Reading a minibinder interface on a YlxR domain protein

The binder covers a mostly helical surface of a YlxR domain-containing protein from Dethiosulfovibrio, where hydrophobic side chains lie among acidic and basic ones. Every structure and effect described here is a model's prediction, plausible but untested by experiment.

Target: MVVPKKKSKNPRMCLVCRRHDVPANFIRVVRRPDGTVVVDDSGRVNGRGAYLCPSSRCVQTAFRQKRLDKALKVRVPEDVYLRLLERVKGLEDSDDA

Starting binder: SLKSFYKLFFEFQRERVFSKKAKNLMRQIYFTEDDKRRAELIKELEEEIKKSKIKGKERRRKLKMLEELRKLKGDKLRELRRMILYAIFDANQ

Predicted structure:
């Protein structure tokens, strides 16, 4: 008897490419209860979350098709999309450099 | 015009005379939602331009355009931000 065994340890799915992975491998974007939208580095911010692969392709598609706005049911400010872009282009825009 | 502000953004990012700080300030000015914070950032960038090697007519043009940018708000500013994001994402292909 061969039964496919589903092994899930609380996976999330990229909003764009639909890849499944552990939450730590995604960028989480959260709409807080007060309606504000933030990039959640801790994974602990309360609110409705959406997940994206940390890739230019997925961030670009999310921006062009307003995927975060649709998923979070709120207008996502352009600053949030810029922060996502900076995160994935990354190193030159980080004060850590 | 929005096209003029669009061109200014990318022109500024390409200029070698400006520090990384000045270039980051320009990005923040275009994308910060809070009007009070935007005004503070614009004043800071004006000081960076005054410290730079840019002089004369070009300096005056940049300072004048920043003052006009400070007045840009609402739907026009949102449209400008989206124009810039489209261009940045296209360049990252």
């Amino acid at each position: 008897m061969v039964v496919p065994k589903k092994k899930s340890k609380n996976p999330r799915m990229c909003l764009v490419c639909r890849r499944h992975d552990v939450p730590a491998n995604f960028i989480r974007v959260v709409r807080r209860p007060d309606g504000t939208v933030v990039v959640d580095d801790s994974g602990r911010v309360n609110g409705r979350g959406a997940y994206l692969c940390p890739s230019s392709r997925c961030v670009q598609t999310a921006f062009r098709q307003k995927r975060l706005d649709k998923a979070l049911k709120v207008r996502v400010p352009e600053d949030v999309y810029l922060r996502l872009l900076e995160r994935v282009k990354g190193l030159e825009d980080s004060d850590d450099a | 015009s929005l096209k003029s502000f669009y061109k200014l953004f990318f022109e500024f990012q390409r200029e070698r005379v400006f520090s990384k700080k000045a270039k980051n300030l320009m990005r923040q000015i275009y994308f910060t939602e809070d009007d009070k914070r935007r005004a503070e950032l614009i004043k800071e960038l004006e000081e960076e331009i005054k410290k730079s090697k840019i002089k004369g007519k070009e300096r005056r043009r940049k300072l004048k355009m920043l003052e006009e940018l400070r007045k840009l708000k609402g739907d026009k500013l949102r449209e400008l931000r989206r124009m810039i994001l489209y261009a940045i994402f296209d360049a990252n292909q």

Each candidate is compared with the baseline, the best design so far. Residues belong to the binder unless marked as the target's.

In helix 5, Ile88 packs against target Leu85 and Asp90 forms a salt bridge with target Arg64. Are methionine in place of Ile88 and glutamate in place of Asp90 worth having? Probably, yes: a large gain in binding is predicted. Met88 reaches target Leu82 as well as Leu85, and Glu90 keeps the bridge. Flexible methionine may fill the hydrophobic surface better, and both newcomers suit a helix, so the credit cannot be divided. Both enter the baseline.

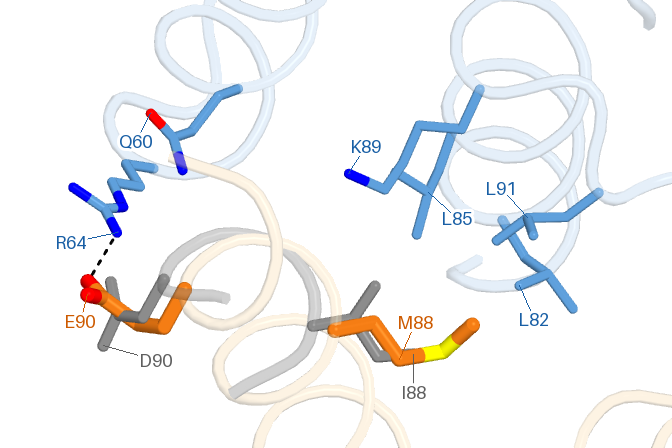
Methionine in place of Ile88 and glutamate in place of Asp90 near target Arg64, Leu82 and Leu85, with old side chains gray, new ones orange and target residues blue. Each close-up shows one of several predicted models, with close polar atoms joined by dashes; the text counts only contacts that most of the models share.

Also in helix 5, Arg78 lies against target Arg75, while Leu85 touches target Phe63, Glu78, Tyr81 and Leu82. Would alanine in place of Arg78, with isoleucine in place of Leu85, mature affinity? No, predicted affinity erodes sharply. Ala78 only grazes target Glu78, Ile85 loses target Tyr81 and Leu82, and Glu90's bridge disappears. Branching near the backbone may cost isoleucine the necessary reach, though alanine could share the blame.

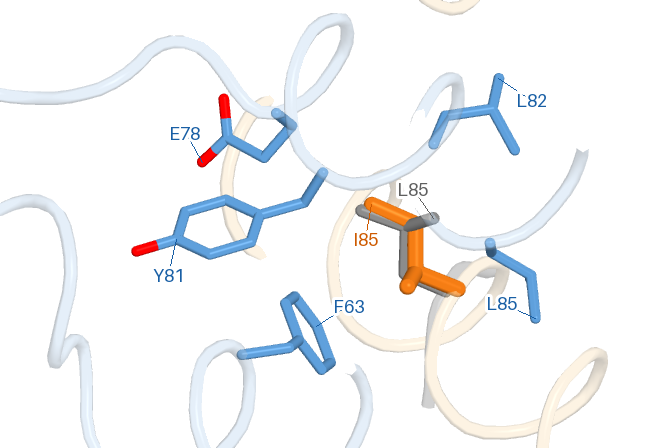
Isoleucine in place of Leu85, with target Phe63, Glu78, Tyr81 and Leu82.

Phe31, in helix 2, rests on target Glu78, Asp79 and Leu82, and Glu90 pairs with target Arg64. With isoleucine in place of Phe31 and aspartate in place of Glu90, is binding increased, decreased or unchanged? Greatly decreased, by prediction. The model finds no reliable placement for the binder. Losing the broad ring is a plausible cause, although the return to aspartate may contribute.

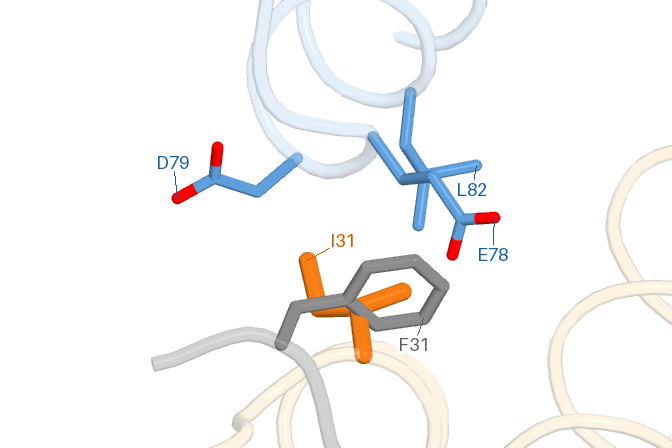
Isoleucine in place of Phe31, with target Glu78, Asp79 and Leu82.

Across the interface from Phe31's patch, Phe89 of helix 5 contacts target Val59, Gln60, Phe63 and Leu85. What verdict describes binding with asparagine in place of Phe31 and tryptophan in place of Phe89? Decline, and the predicted decline is steep. No convincing complex emerges. Small, polar asparagine probably cannot cover target Leu82 as a ring does, and tryptophan may crowd its site.

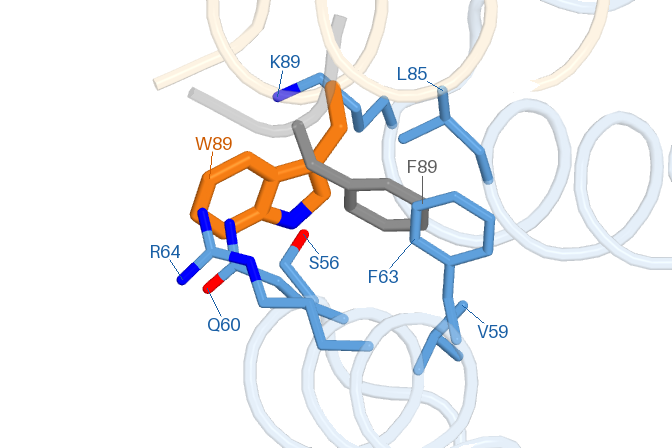
Tryptophan in place of Phe89, laid onto the baseline pose, with target Val59, Gln60, Phe63 and Leu85.

Tyr86, in helix 5, leans on target Phe63 and Arg64, the partner of Glu90. Is the binder weaker or stronger with phenylalanine in place of Tyr86 and proline in place of Glu90? Weaker, the model predicts. Phe86 keeps both contacts, but Pro90 merely brushes target Gln60, and Leu85 and Asn92 lose target Tyr81 and Lys89, respectively. Proline lacks a backbone hydrogen to donate and may distort the helix end.

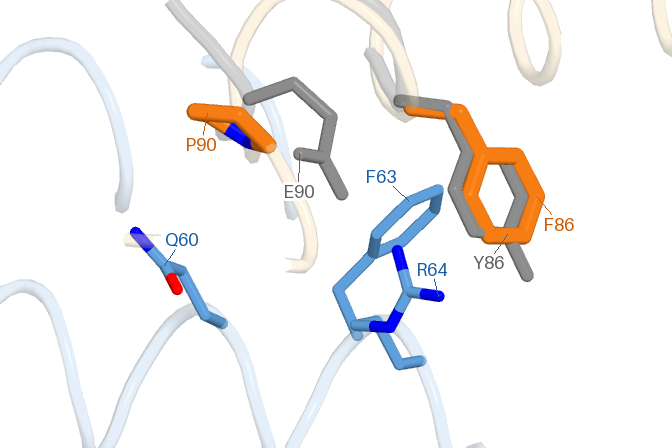
Phenylalanine in place of Tyr86 and proline in place of Glu90, with target Gln60, Phe63 and Arg64.

One turn before Tyr86, Arg82 packs against target Phe63 and Glu78, near the positive target Lys66. Does lysine in place of Arg82, with asparagine in place of Tyr86, bind worse than the baseline? Yes, it is predicted to be worse. Lys82 loses target Glu78, while Asn86 trades its packing for a hydrogen bond to target Arg64. Thinner coverage of this patch may explain the drop.

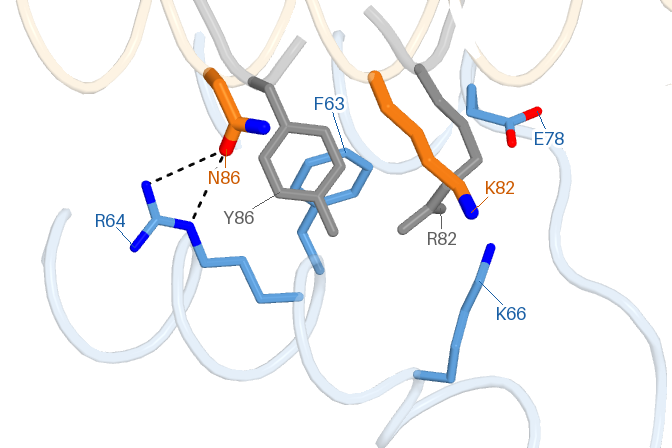
Lysine in place of Arg82 and asparagine in place of Tyr86, with target Phe63, Arg64, Lys66 and Glu78.

Arg82 spans target Phe63 and Glu78, and Met88 spans target Leu82 and Leu85. Is it worth putting tryptophan in place of Arg82 and phenylalanine in place of Met88? Probably not; binding is predicted to fall a long way. The binder has no dependable docking position. Rigid rings may fit poorly where flexible chains lay, but either mutation could be responsible.

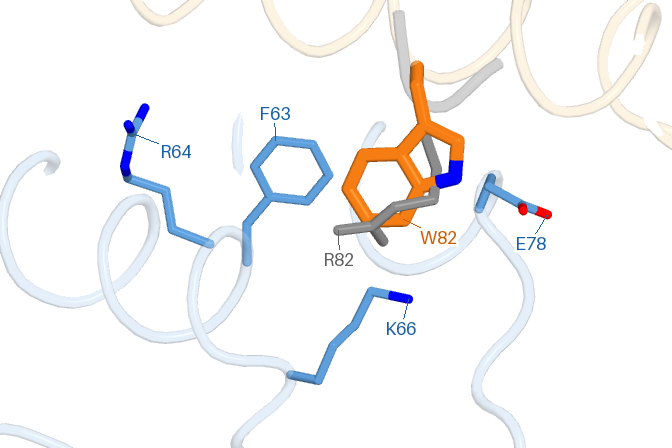
Tryptophan in place of Arg82, with target Phe63, Arg64, Lys66 and Glu78.

Arg82 and Phe89 both touch target Phe63. Would leucine in place of Arg82, with alanine in place of Phe89, count as affinity-maturing? No, modelled affinity erodes severely. The binder adopts a different pose, with Leu82 on target Gln60, Phe63 and Arg64, and Ala89 on target Leu85 and Glu86. Cutting a ring down to a methyl group may remove an anchor for the original arrangement.

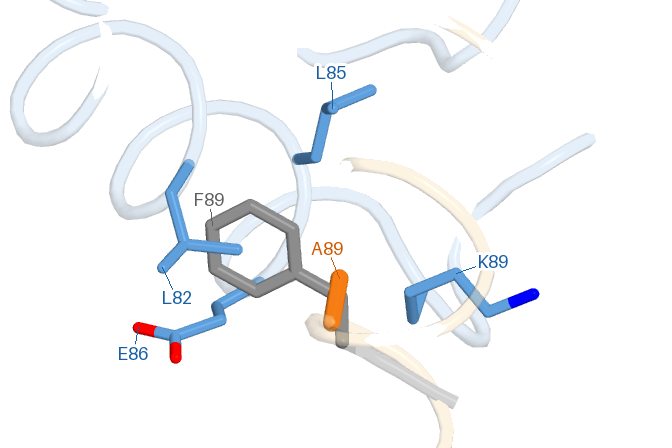
Alanine in place of Phe89, with the old binder laid onto the new pose, near target Leu82, Leu85, Glu86 and Lys89.

Arg78 sits beside the like-charged target Arg75, and Arg81, also in helix 5, packs against target Glu78. Does glutamate in place of each arginine leave binding increased, decreased or unchanged? Decreased, and heavily so in the prediction. The model cannot settle on a complex. Any relief near target Arg75 is perhaps outweighed by bringing two acids toward target Glu78 and Asp79.

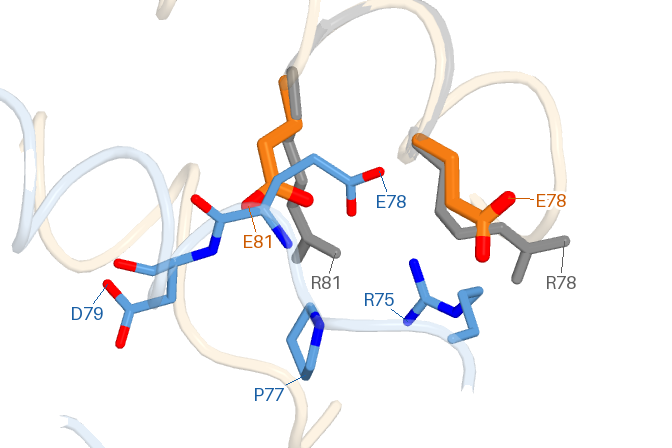
Glutamate in place of Arg78 and Arg81, laid onto the baseline pose, with target Arg75, Glu78 and Asp79.

Tyr86 touches target Phe63 and Arg64, and Glu90 bridges to the latter. What change in binding follows from phenylalanine in place of Tyr86 and glutamine in place of Glu90? None to speak of is predicted, so the baseline stays. Phe86 packs as before, and Gln90 makes no lasting contact. The hydroxyl and the bridge both look dispensable. This candidate differs from the proline one only at position 90, which implicates proline in that earlier decline.

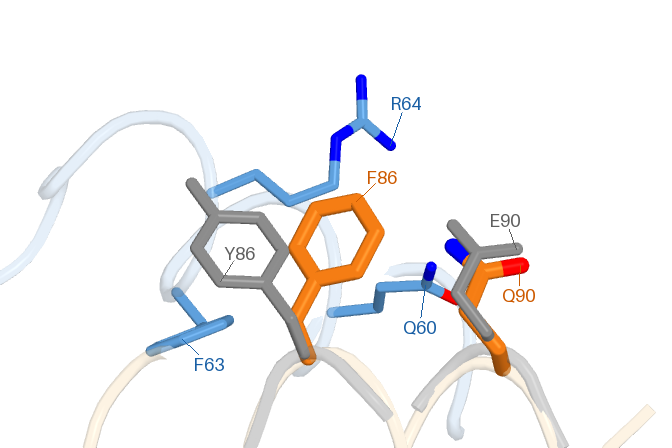
Phenylalanine in place of Tyr86 and glutamine in place of Glu90, with target Gln60, Phe63 and Arg64.

Take the same two residues around target Arg64. Is binding weaker or stronger with glutamate in place of Tyr86 and aspartate in place of Glu90? Neither; it is computed to be about the same, and the baseline stands. Both acids form salt bridges with target Arg64, possibly offsetting position 86's lost contact with target Phe63. Aspartate's acceptability here casts more suspicion on isoleucine at 31 in the earlier pairing.

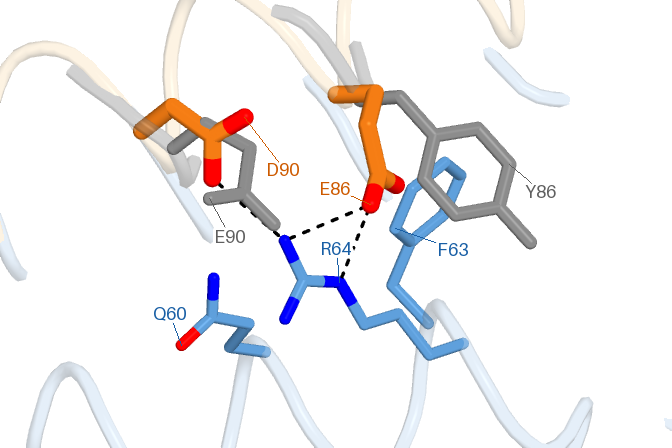
Glutamate in place of Tyr86 and aspartate in place of Glu90, with target Gln60, Phe63 and Arg64.

Phe31 covers target Glu78, Asp79 and Leu82, while the loop residue Glu33 bridges to target Arg75 and touches target Pro77, close to the like-charged target Glu78. Is leucine in place of Phe31, with tyrosine in place of Glu33, worse than the baseline? Yes, far worse by prediction. No trustworthy pose appears, as with the other replacements of Phe31. That suggests the ring matters, though each came with a second mutation, here one removing a salt bridge.

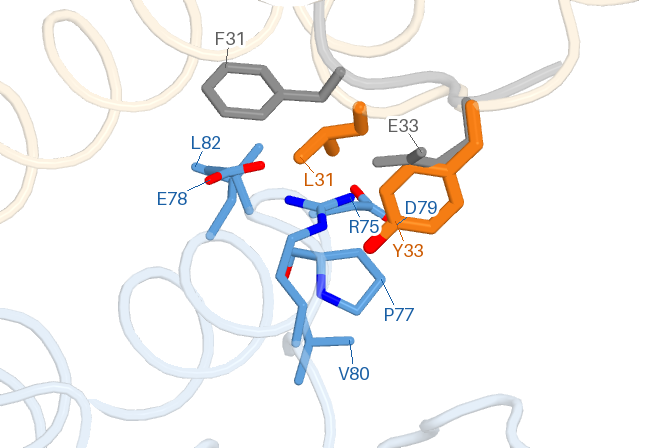
Leucine in place of Phe31 and tyrosine in place of Glu33, laid onto the baseline pose, with target Arg75, Pro77, Glu78, Asp79 and Leu82.

Asn24, in helix 2, has no stable target contact, and the terminal Gln93 only skims target Ser56, Gln60 and Lys89. Are arginine in place of Asn24 and asparagine in place of Gln93 worthwhile? Probably, yes; a gain in binding is predicted. Arg24 packs and forms a salt bridge with target Asp93, while Asn93 holds no steady contact. Arg27 gains a hydrogen bond to the backbone of target Leu91, and Ala91 a backbone hydrogen bond with target Lys89, which Asn92 releases. The new charge pair is the likelier cause, though it is not tested alone. Both mutations join the baseline.

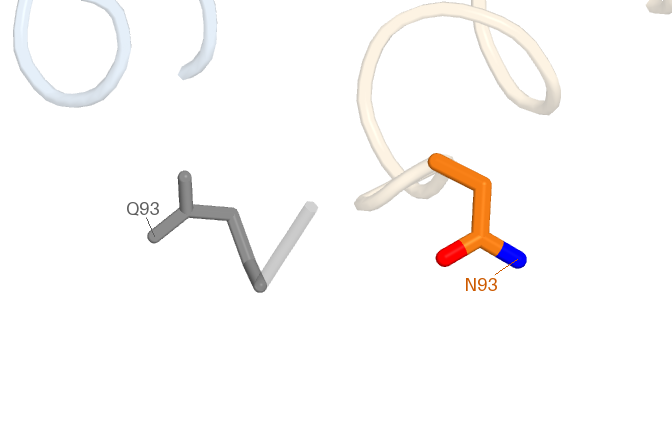
Asparagine in place of Gln93, with the old binder laid onto the new pose and no target residue near enough to draw.

Arg82 still lies on target Phe63 and Glu78, and Met88 on target Leu82 and Leu85. Would serine in place of Arg82, with leucine in place of Met88, mature affinity? No, a large loss is expected. Ser82 scarcely reaches its partners, Leu88 retains only target Leu85, and the new hydrogen bonds from Arg27 and Ala91 vanish. Both side chains may simply be too short.

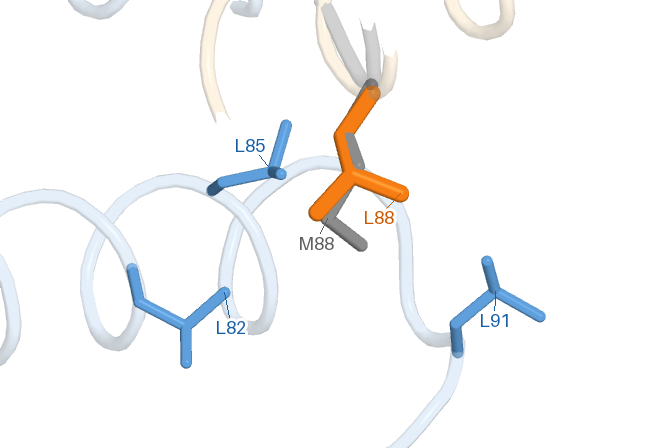
Leucine in place of Met88, with target Leu82, Leu85 and Leu91.

Leu85 and Phe89 flank target Phe63, with Leu85 extending to target Glu78, Tyr81 and Leu82. With valine in place of Leu85 and tryptophan in place of Phe89, is binding increased, decreased or unchanged? The model has it greatly decreased. Val85 keeps only target Phe63. Trp89 leaves that ring, although it gains target Ser56 and a hydrogen bond to target Gln60. Arg24's bridge and Met88's contact with target Leu85 also go. Shrinking one neighbor while enlarging the other probably unsettles the central packing.

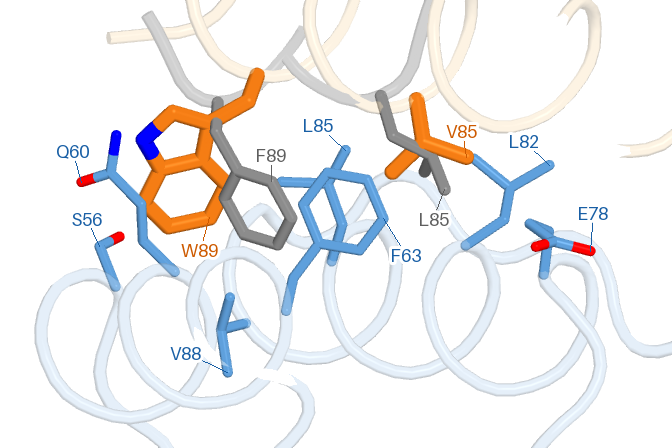
Valine in place of Leu85 and tryptophan in place of Phe89, with target Ser56, Gln60, Phe63, Glu78 and Leu82.

Arg27, in helix 2, touches target Leu82, bridges to target Glu86 and bonds to the backbone of target Leu91, while Arg82 meets target Phe63 and Glu78. Which word sums up binding with isoleucine in place of Arg27 and phenylalanine in place of Arg82? Decline, predicted to be large. Ile27 hardly meets target Leu82 or Glu86, and Phe82 contacts only target Phe63. Hydrophobic replacements seem unable to match arginine's combination of reach and polarity.

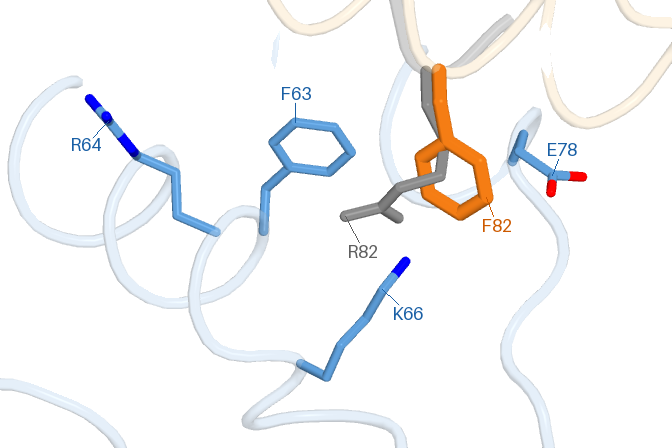
Phenylalanine in place of Arg82, with target Phe63, Arg64, Lys66 and Glu78.

The best design overall therefore carries Arg24, Met88, Glu90 and Asn93. It has a confidently modelled interface and is predicted to bind far better than the starting binder.

Final binder: SLKSFYKLFFEFQRERVFSKKAKRLMRQIYFTEDDKRRAELIKELEEEIKKSKIKGKERRRKLKMLEELRKLKGDKLRELRRMILYAMFEANN

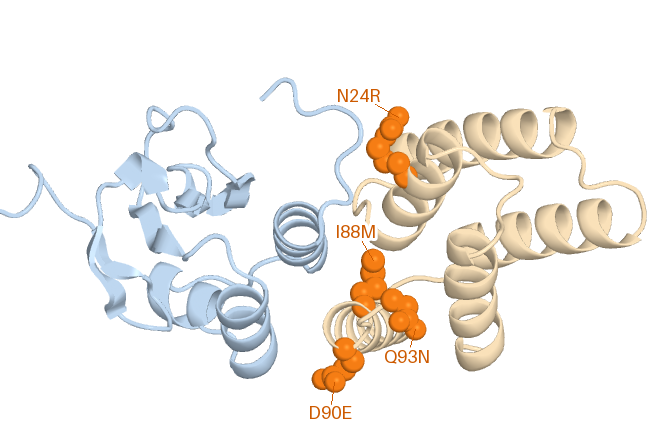
The final complex, with the target pale blue, the binder pale orange and side chains that differ from the start as orange spheres.

What does this target want? Since the mutations come in pairs, preferences at single positions remain inferences. The predictions favor a hydrophobic center, with phenylalanine at 31, leucine at 85, flexible methionine at 88 and phenylalanine at 89 covering target Val59, Phe63, Tyr81, Leu82 and Leu85. Around it they favor arginines: at 24 and 27 for target Asp93 and Glu86, and at 81 and 82 along target Glu78. Position 86 accepts an aromatic ring or glutamate, and position 90 tolerates an acid or glutamine in the combinations tried.

The predictions argue against replacing the ring at 31, shortening or enlarging the central side chains, swapping out Arg82, turning both 78 and 81 acidic, and putting proline at 90.